Target, a short chain dehydrogenase from Hyphomicrobiales: MNRSKPDVALVTGASFGIGLATAKALLNAGYRVFGTNRRANFQNLEGITMLPCDVTDEASVTRLVETVLTEAGSIDLLVNNAARNFAPRSQRS

Starting binder, a nanobody: QVQLVETGGGLVQPGGSLRLSCTASGFTSSIDLMTWYRQAPGKQRELVAVILTRSGVTNYTDSVRGRFTISRDNTKNMVYLQMNSLKPEDTAVYYCNVGDPSSWGQGTQVTVSS

This is the structural model for those sequences.
């Protein structure tokens, strides 16, 4: 039964500072949370699934979005905290 | 459809205060998160403050902690940013957002200068 499947949040630049704090608050609010930094490798950081992303590299951003969609099926909320504002081609399958 | 309108910017001296407002409309689902970003000339847009709408939990970037306060009107899709002890480095266009990177308003200019 998947009726309680959590909404999915993606927070870029989530390894420290306001990004990490926001990601943790979203976890406590019941989201499934993916975070990014440049060197992450699917590790768990305090409940956050950490994915690699270089926000200055469009291909890296595309792969990030595709990875989240593959792993979770959706991105319901995006917080763009990394140094560059990006507008990925997010979609729901 | 989604519309974000930021107001309350202006010219103020160092040490002054401003209160920004954001109205979000046109949403078909509840808004779970409201944010303020800012973008200074020649710099990238940066996240400044976050509020989770149901819990009221807030977070701030370090450079504004203790000076800025994000809040919301519980009965409306409105978010505020109270900015105190303003500094020249706070000069920027301020934007609100609701966790949707495809939806931005025009922003409101804040200029802190003597």
């Amino acid at each position: 039964m998947n009726r309680s499947k959590p909404d999915v949040a993606l927070v870029t630049g989530a390894s420290f500072g306001i990004g990490l704090a926001t990601a943790k608050a979203l976890l406590n609010a019941g989201y499934r949370v993916f975070g990014t930094n440049r060197r992450a490798n699917f590790q768990n950081l305090e409940g956050i699934t950490m994915l690699p992303c270089d926000v200055t590299d469009e291909a890296s951003v595309t792969r990030l979005v595709e990875t989240v969609l593959t792993e979770a099926g959706s991105i319901d909320l995006l917080v763009n905290n990394a140094a560059r504002n990006f507008a990925p081609r997010s979609q729901r399958s | 459809q989604v519309q974000l309108v930021e107001t309350g910017g202006g010219l103020v001296q160092p040490g002054g205060s401003l209160r920004l407002s954001c109205t979000a409309s046109g949403f078909t689902s509840s808004i779970d998160l409201m944010t303020w970003y800012r973008q200074a000339p020649g710099k990238q847009r940066e996240l400044v403050a976050v509020i989770l709408t149901r819990s009221g939990v807030t977070n701030y970037t370090d450079s504004v902690r203790g000076r800025f306060t994000i809040s919301r009107d519980n009965t409306k899709n409105m978010v505020y940013l109270q900015m105190n002890s303003l500094k020249p480095e706070d000069t920027a266009v301020y934007y609100c957002n609701v966790g949707d990177p495809s939806s931005w308003g025009q922003g409101t200019q804040v200029t802190v200068s003597s």

The site combines a target helix (I18 to A29), a strand (L77 to N80) and nearby loops. The nanobody's CDR2 lies against the helix, G99 in CDR3 hydrogen-bonds to the strand, and L33 in CDR1 reaches both. Framework residues, including Y37 and L47, also make contact.

Every structure and outcome here comes from prediction, and no binding has been measured. Numbering is sequential along each chain, with no antibody scheme. Residues belong to the nanobody unless marked as the target's.

## Mutant 1

With V57I+N59P+S102K, the modelled interface improves greatly. In CDR2, I57 rests against target A25, which valine only grazed, and P59 adds target T22 to asparagine's contact with target A21. K102 in CDR3, like serine, finds no steady partner. Nonpolar coverage of the helix plausibly helps, though no mutation is tested alone. This becomes the current lead.

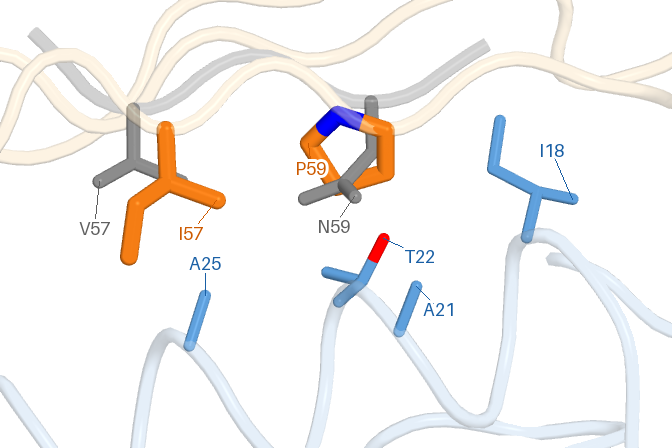
N59P and V57I beside target I18, A21, T22 and A25, with old side chains gray, new ones orange and target residues blue. Throughout, dashed lines are the polar contacts of just the one model drawn; only those that persist from model to model count as bonds in the text.

## Mutant 2

G99D makes the modelled interface deteriorate sharply. Aspartate touches target L77, but glycine's backbone hydrogen bond to target L78 disappears, and L33 loses target L26 and V79. A charged side chain probably fits poorly against this hydrophobic strand.

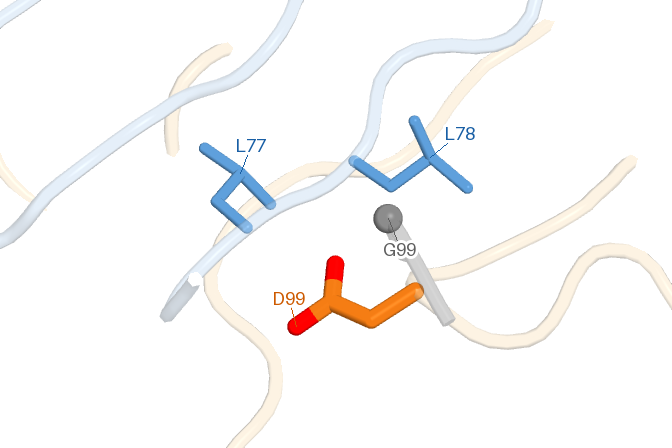
G99D beside target L77 and L78.

## Mutant 3

L52I improves the modelled interface. Both residues lie against target A25 and L26, so the contacts alone do not explain the gain. Isoleucine branches nearer the backbone and may fit the helix more snugly. The mutation joins the current lead.

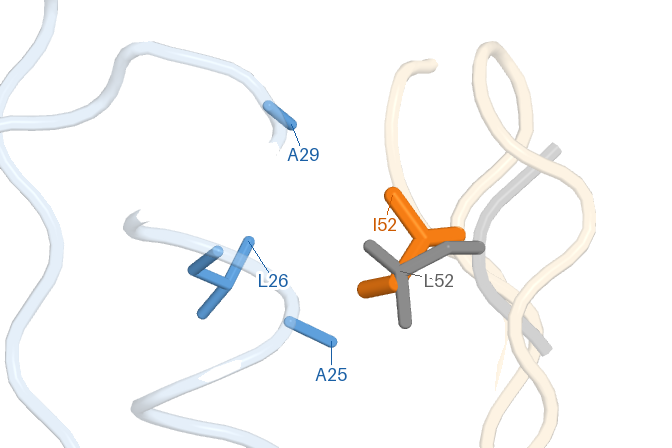
L52I beside target A25, L26 and A29.

## Mutant 4

Under D32R, the modelled interface deteriorates. In CDR1, aspartate sat near the like-charged target D7 and hydrogen-bonded to target Y31. Arginine forms a salt bridge with target D7, as does R54, but the hydrogen bond goes and L33 loses target L26. The charge pairing apparently fails to repay these losses.

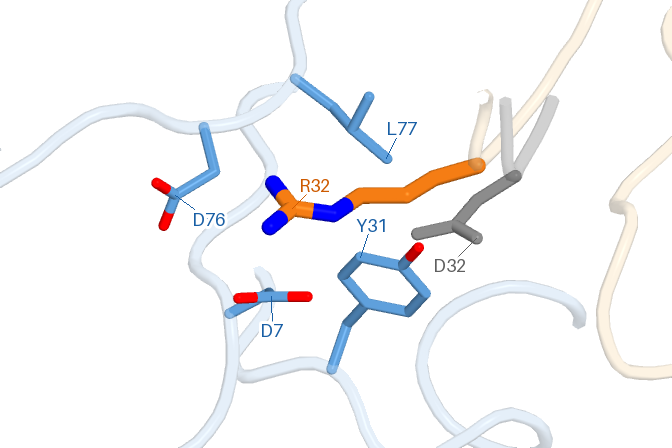
D32R with target D7, Y31, D76 and L77.

## Mutant 5

I52Y+S55H+V98M causes a large deterioration, leaving no reliable modelled pose. In the lead, I52 sits against the helix, while S55 and V98 only brush target N28 and L77, respectively. All three side chains grow, so crowding is possible, but none can be singled out.

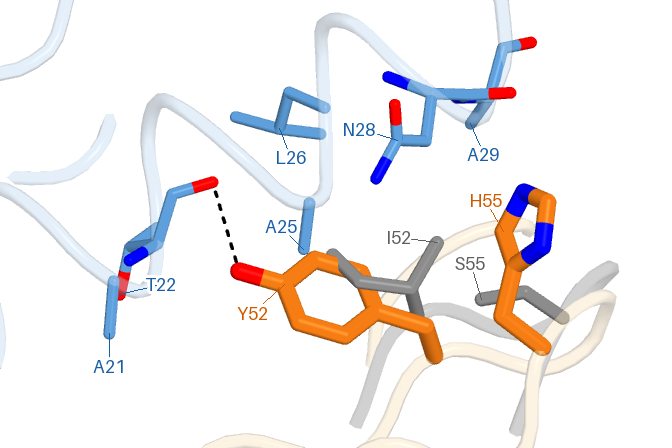
I52Y and S55H near target A25, L26 and N28.

## Mutant 6

With V50I, the modelled interface deteriorates substantially. This CDR2 position still touches target T22, but L33 loses target L26, L47 loses target V79, and P101 loses target A87. The extra carbon may prop apart closely fitted surfaces.

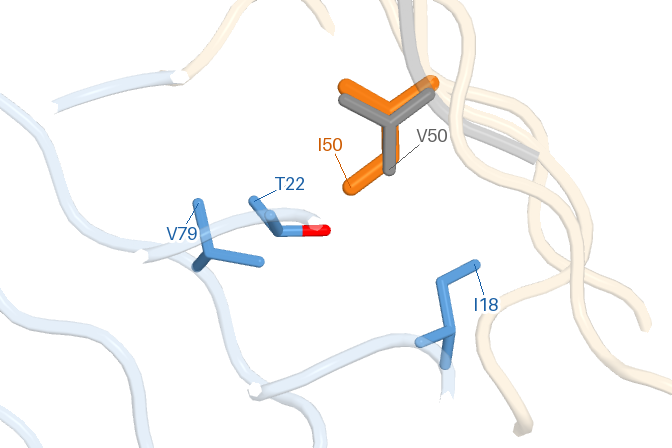
V50I among target I18, T22 and V79.

## Mutant 7

For R54T+I57R+D100I, the modelled interface deteriorates heavily, and the nanobody cannot be placed with confidence. R54 and D100 had only marginal contacts, with target A29 and L78. Putting a charge where I57 covered target A25 is a plausible cause, though not an isolated one.

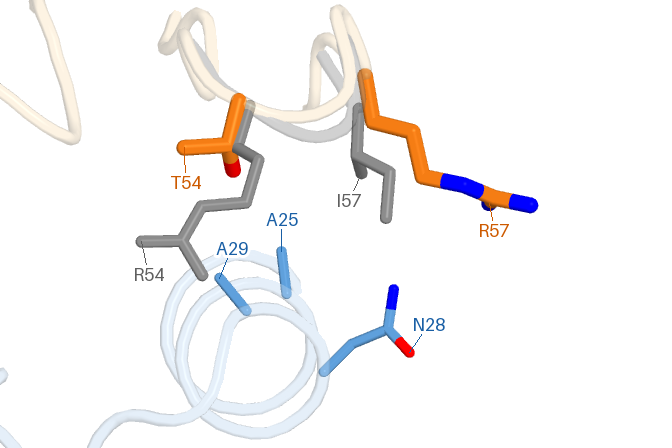
I57R and R54T overlaid on the lead's pose, near target A25, N28 and A29.

## Mutant 8

P101L leaves the modelled interface essentially unchanged. In CDR3, leucine keeps proline's contact with target L78 and trades target A87 for target N80 and F86. Elsewhere, D32 loses its packing against target Y31. The position seems to tolerate another aliphatic residue, but the lead keeps proline.

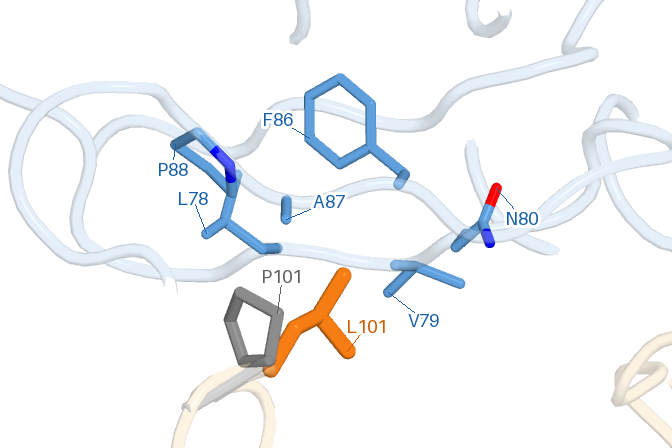
P101L beside target L78, N80, F86 and A87.

## Mutant 9

L33N+S55D+P101R brings a steep deterioration in the modelled interface, and the pose shifts. N33 and R101 hydrogen-bond to the backbone of target L78 and A82, respectively, and D55 to target Y31, which D32 releases. Gone are L33's contacts with target L26, L77 and V79, and P101's with target L78 and A87. The new polar bonds seem a poor exchange for that hydrophobic packing.

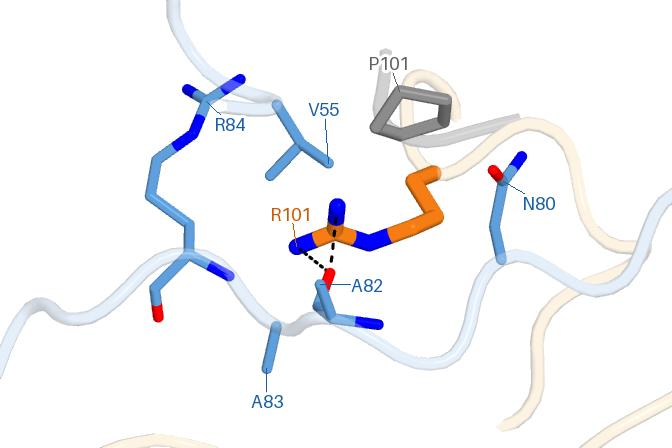
P101R near target N80, A82, A83 and R84, with the old binder overlaid on the new pose.

## Mutant 10

After L33F+P59G+V98F, the modelled interface deteriorates severely, with no dependable pose. Aromatic rings replace L33 and V98, both near target L77, while glycine removes the proline that covered target A21 and T22. Crowding and lost packing could both contribute.

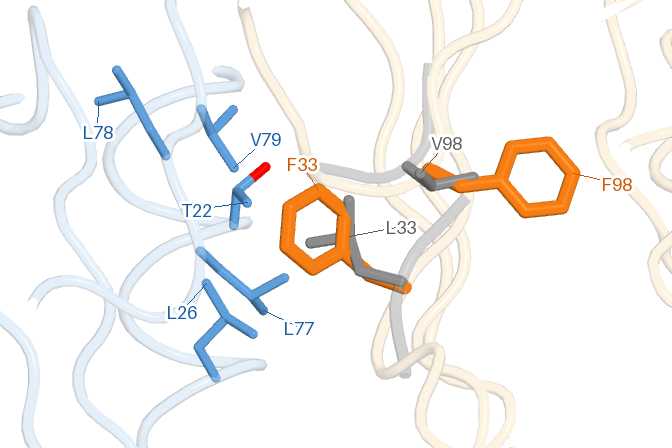
L33F and V98F overlaid on the lead's pose, near target L26, L77 and V79.

## Mutant 11

V50Y+P101L+K102I makes the modelled interface deteriorate so far that the pose is uncertain. P101L was tolerated alone, so suspicion falls on the others. Tyrosine may be too large beside target T22, and isoleucine replaces a lysine that, in the current lead, hydrogen-bonds to the backbone of target P88.

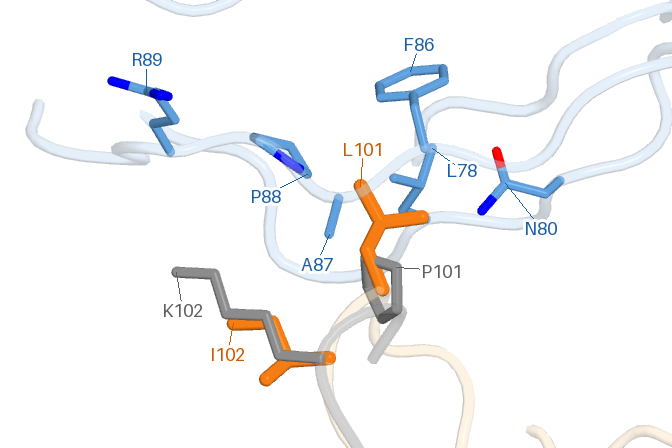
P101L and K102I overlaid on the lead's pose, near target L78, F86, A87 and P88.

## Mutant 12

With D32A+L33V+I57F comes a major deterioration of the modelled interface. A32 cannot hydrogen-bond to target Y31, and the shorter V33 keeps target L77 and V79 but misses target L26. F57 adds target N28 to the contact with target A25. G99's bond to the strand also goes. Trimming CDR1 may loosen the fit, although F57 could share the responsibility.

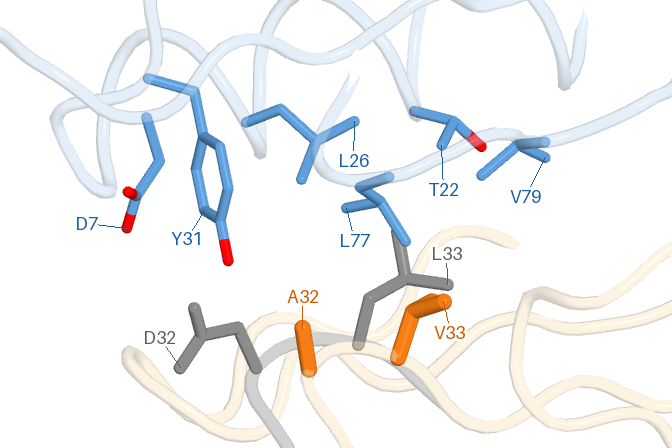
L33V and D32A near target L26, Y31, L77 and V79.

## Mutant 13

D32I+V50Q+V98Y yields no trustworthy pose, and the modelled interface deteriorates greatly. Isoleucine cannot make D32's hydrogen bond to target Y31, glutamine is longer and more polar than the valine facing target T22, and tyrosine adds bulk near target L77. Their effects cannot be separated.

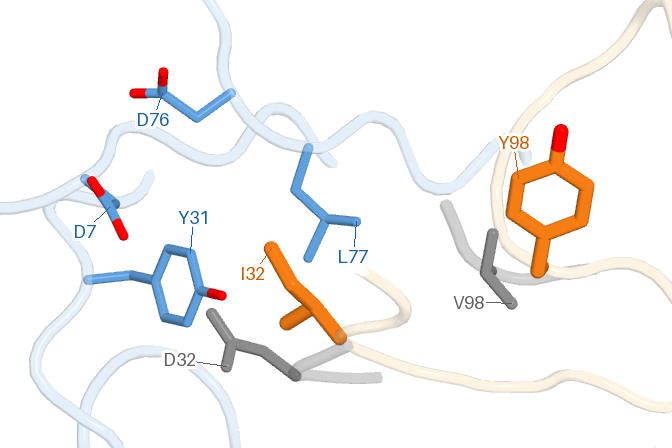
D32I and V98Y near target D7, Y31, D76 and L77.

## Mutant 14

L33F alone makes the modelled interface deteriorate markedly. Phenylalanine retains leucine's contacts with target L26, L77 and V79 and adds target T22. However, D32 loses its packing against target Y31, and P101 against target A87. The ring probably overfills the space between helix and strand.

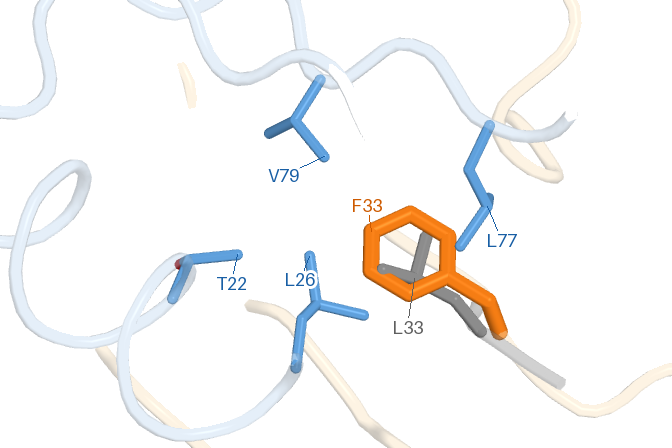
L33F among target T22, L26, L77 and V79.

## Mutant 15

On R54F+P59M+G99M, the modelled interface deteriorates drastically, and no convincing pose emerges. R54 only skimmed target A29, whereas P59 covered the helix and G99 bonded to target L78. As with G99D, a side chain at 99 may obstruct the strand, though the other mutations could matter too.

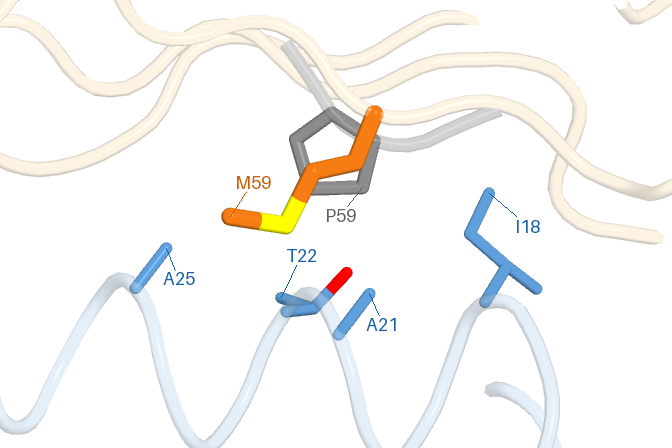
P59M overlaid on the lead's pose, beside target I18, A21, T22 and A25.

## Mutant 16

I52D+G99Y+P101F produces a large deterioration in the modelled interface. D52 scarcely reaches target A25 and L26, nonpolar residues that isoleucine covered. Y99 touches target L77 but lacks the backbone bond to target L78, which F101 only grazes. D32 also loses target Y31. The grip on both helix and strand appears to loosen.

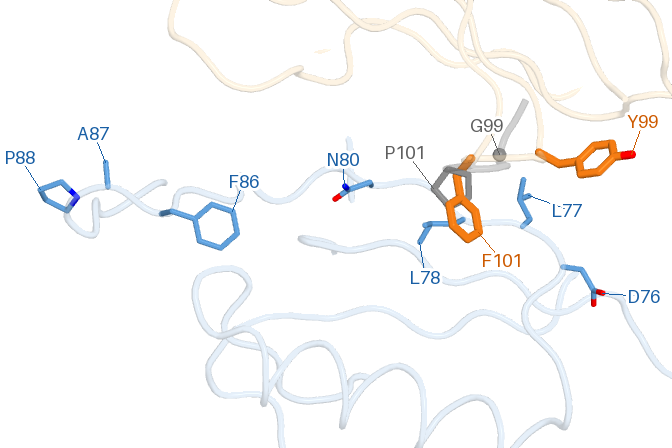
P101F and G99Y near target L77, L78, F86 and A87.

## Mutant 17

With P101K, the modelled interface deteriorates. Lysine keeps target L78 but loses target A87, without the replacement contacts that leucine found, and L47 loses target V79. A flexible, charged side chain seems less suited to this largely nonpolar patch.

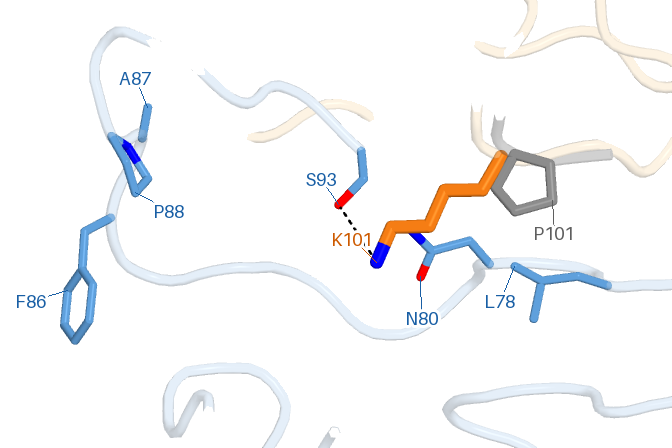
P101K beside target L78, N80, F86 and A87.

## What the target wants

The best design is mutant 3, carrying L52I+V57I+N59P+S102K. Its modelled interface is confidently predicted and greatly improved over the start.

Final sequence: QVQLVETGGGLVQPGGSLRLSCTASGFTSSIDLMTWYRQAPGKQRELVAVIITRSGITPYTDSVRGRFTISRDNTKNMVYLQMNSLKPEDTAVYYCNVGDPKSWGQGTQVTVSS

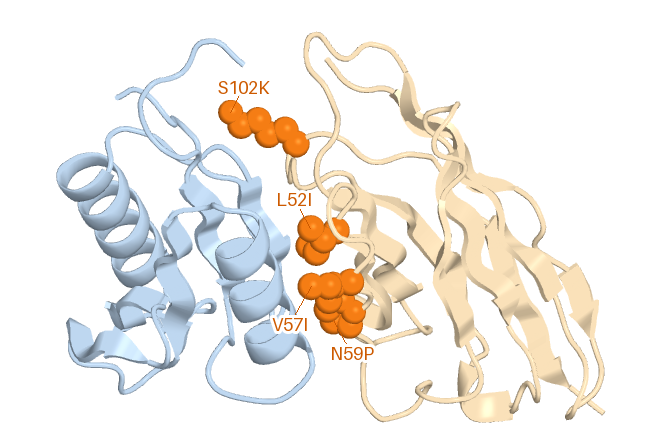
The final complex, with the target pale blue, the nanobody pale orange and side chains that differ from the start as orange spheres.

The predictions favor compact nonpolar side chains along the target helix: valine at 50, isoleucine at 52 and, on evidence from a combined mutant, isoleucine at 57 and proline at 59. Between helix and strand, they favor leucine at 33, against target L26, L77 and V79. Framework Y37, L47 and T61 also contribute contacts but were never varied.

At the strand, the predictions favor glycine at 99, preserving the backbone bond to target L78, and proline or leucine at 101. At the edge, they favor keeping D32 with its hydrogen bond to target Y31, despite the nearby negative charge. K102 reaches the backbone of target P88, though its own contribution is untested.

They argue against extra bulk at 33 or 50, a side chain at 99, and charges on the nonpolar patches. Nor is a new salt bridge enough: R54 pairs with target D7 in several mutants, none of which improves the modelled interface.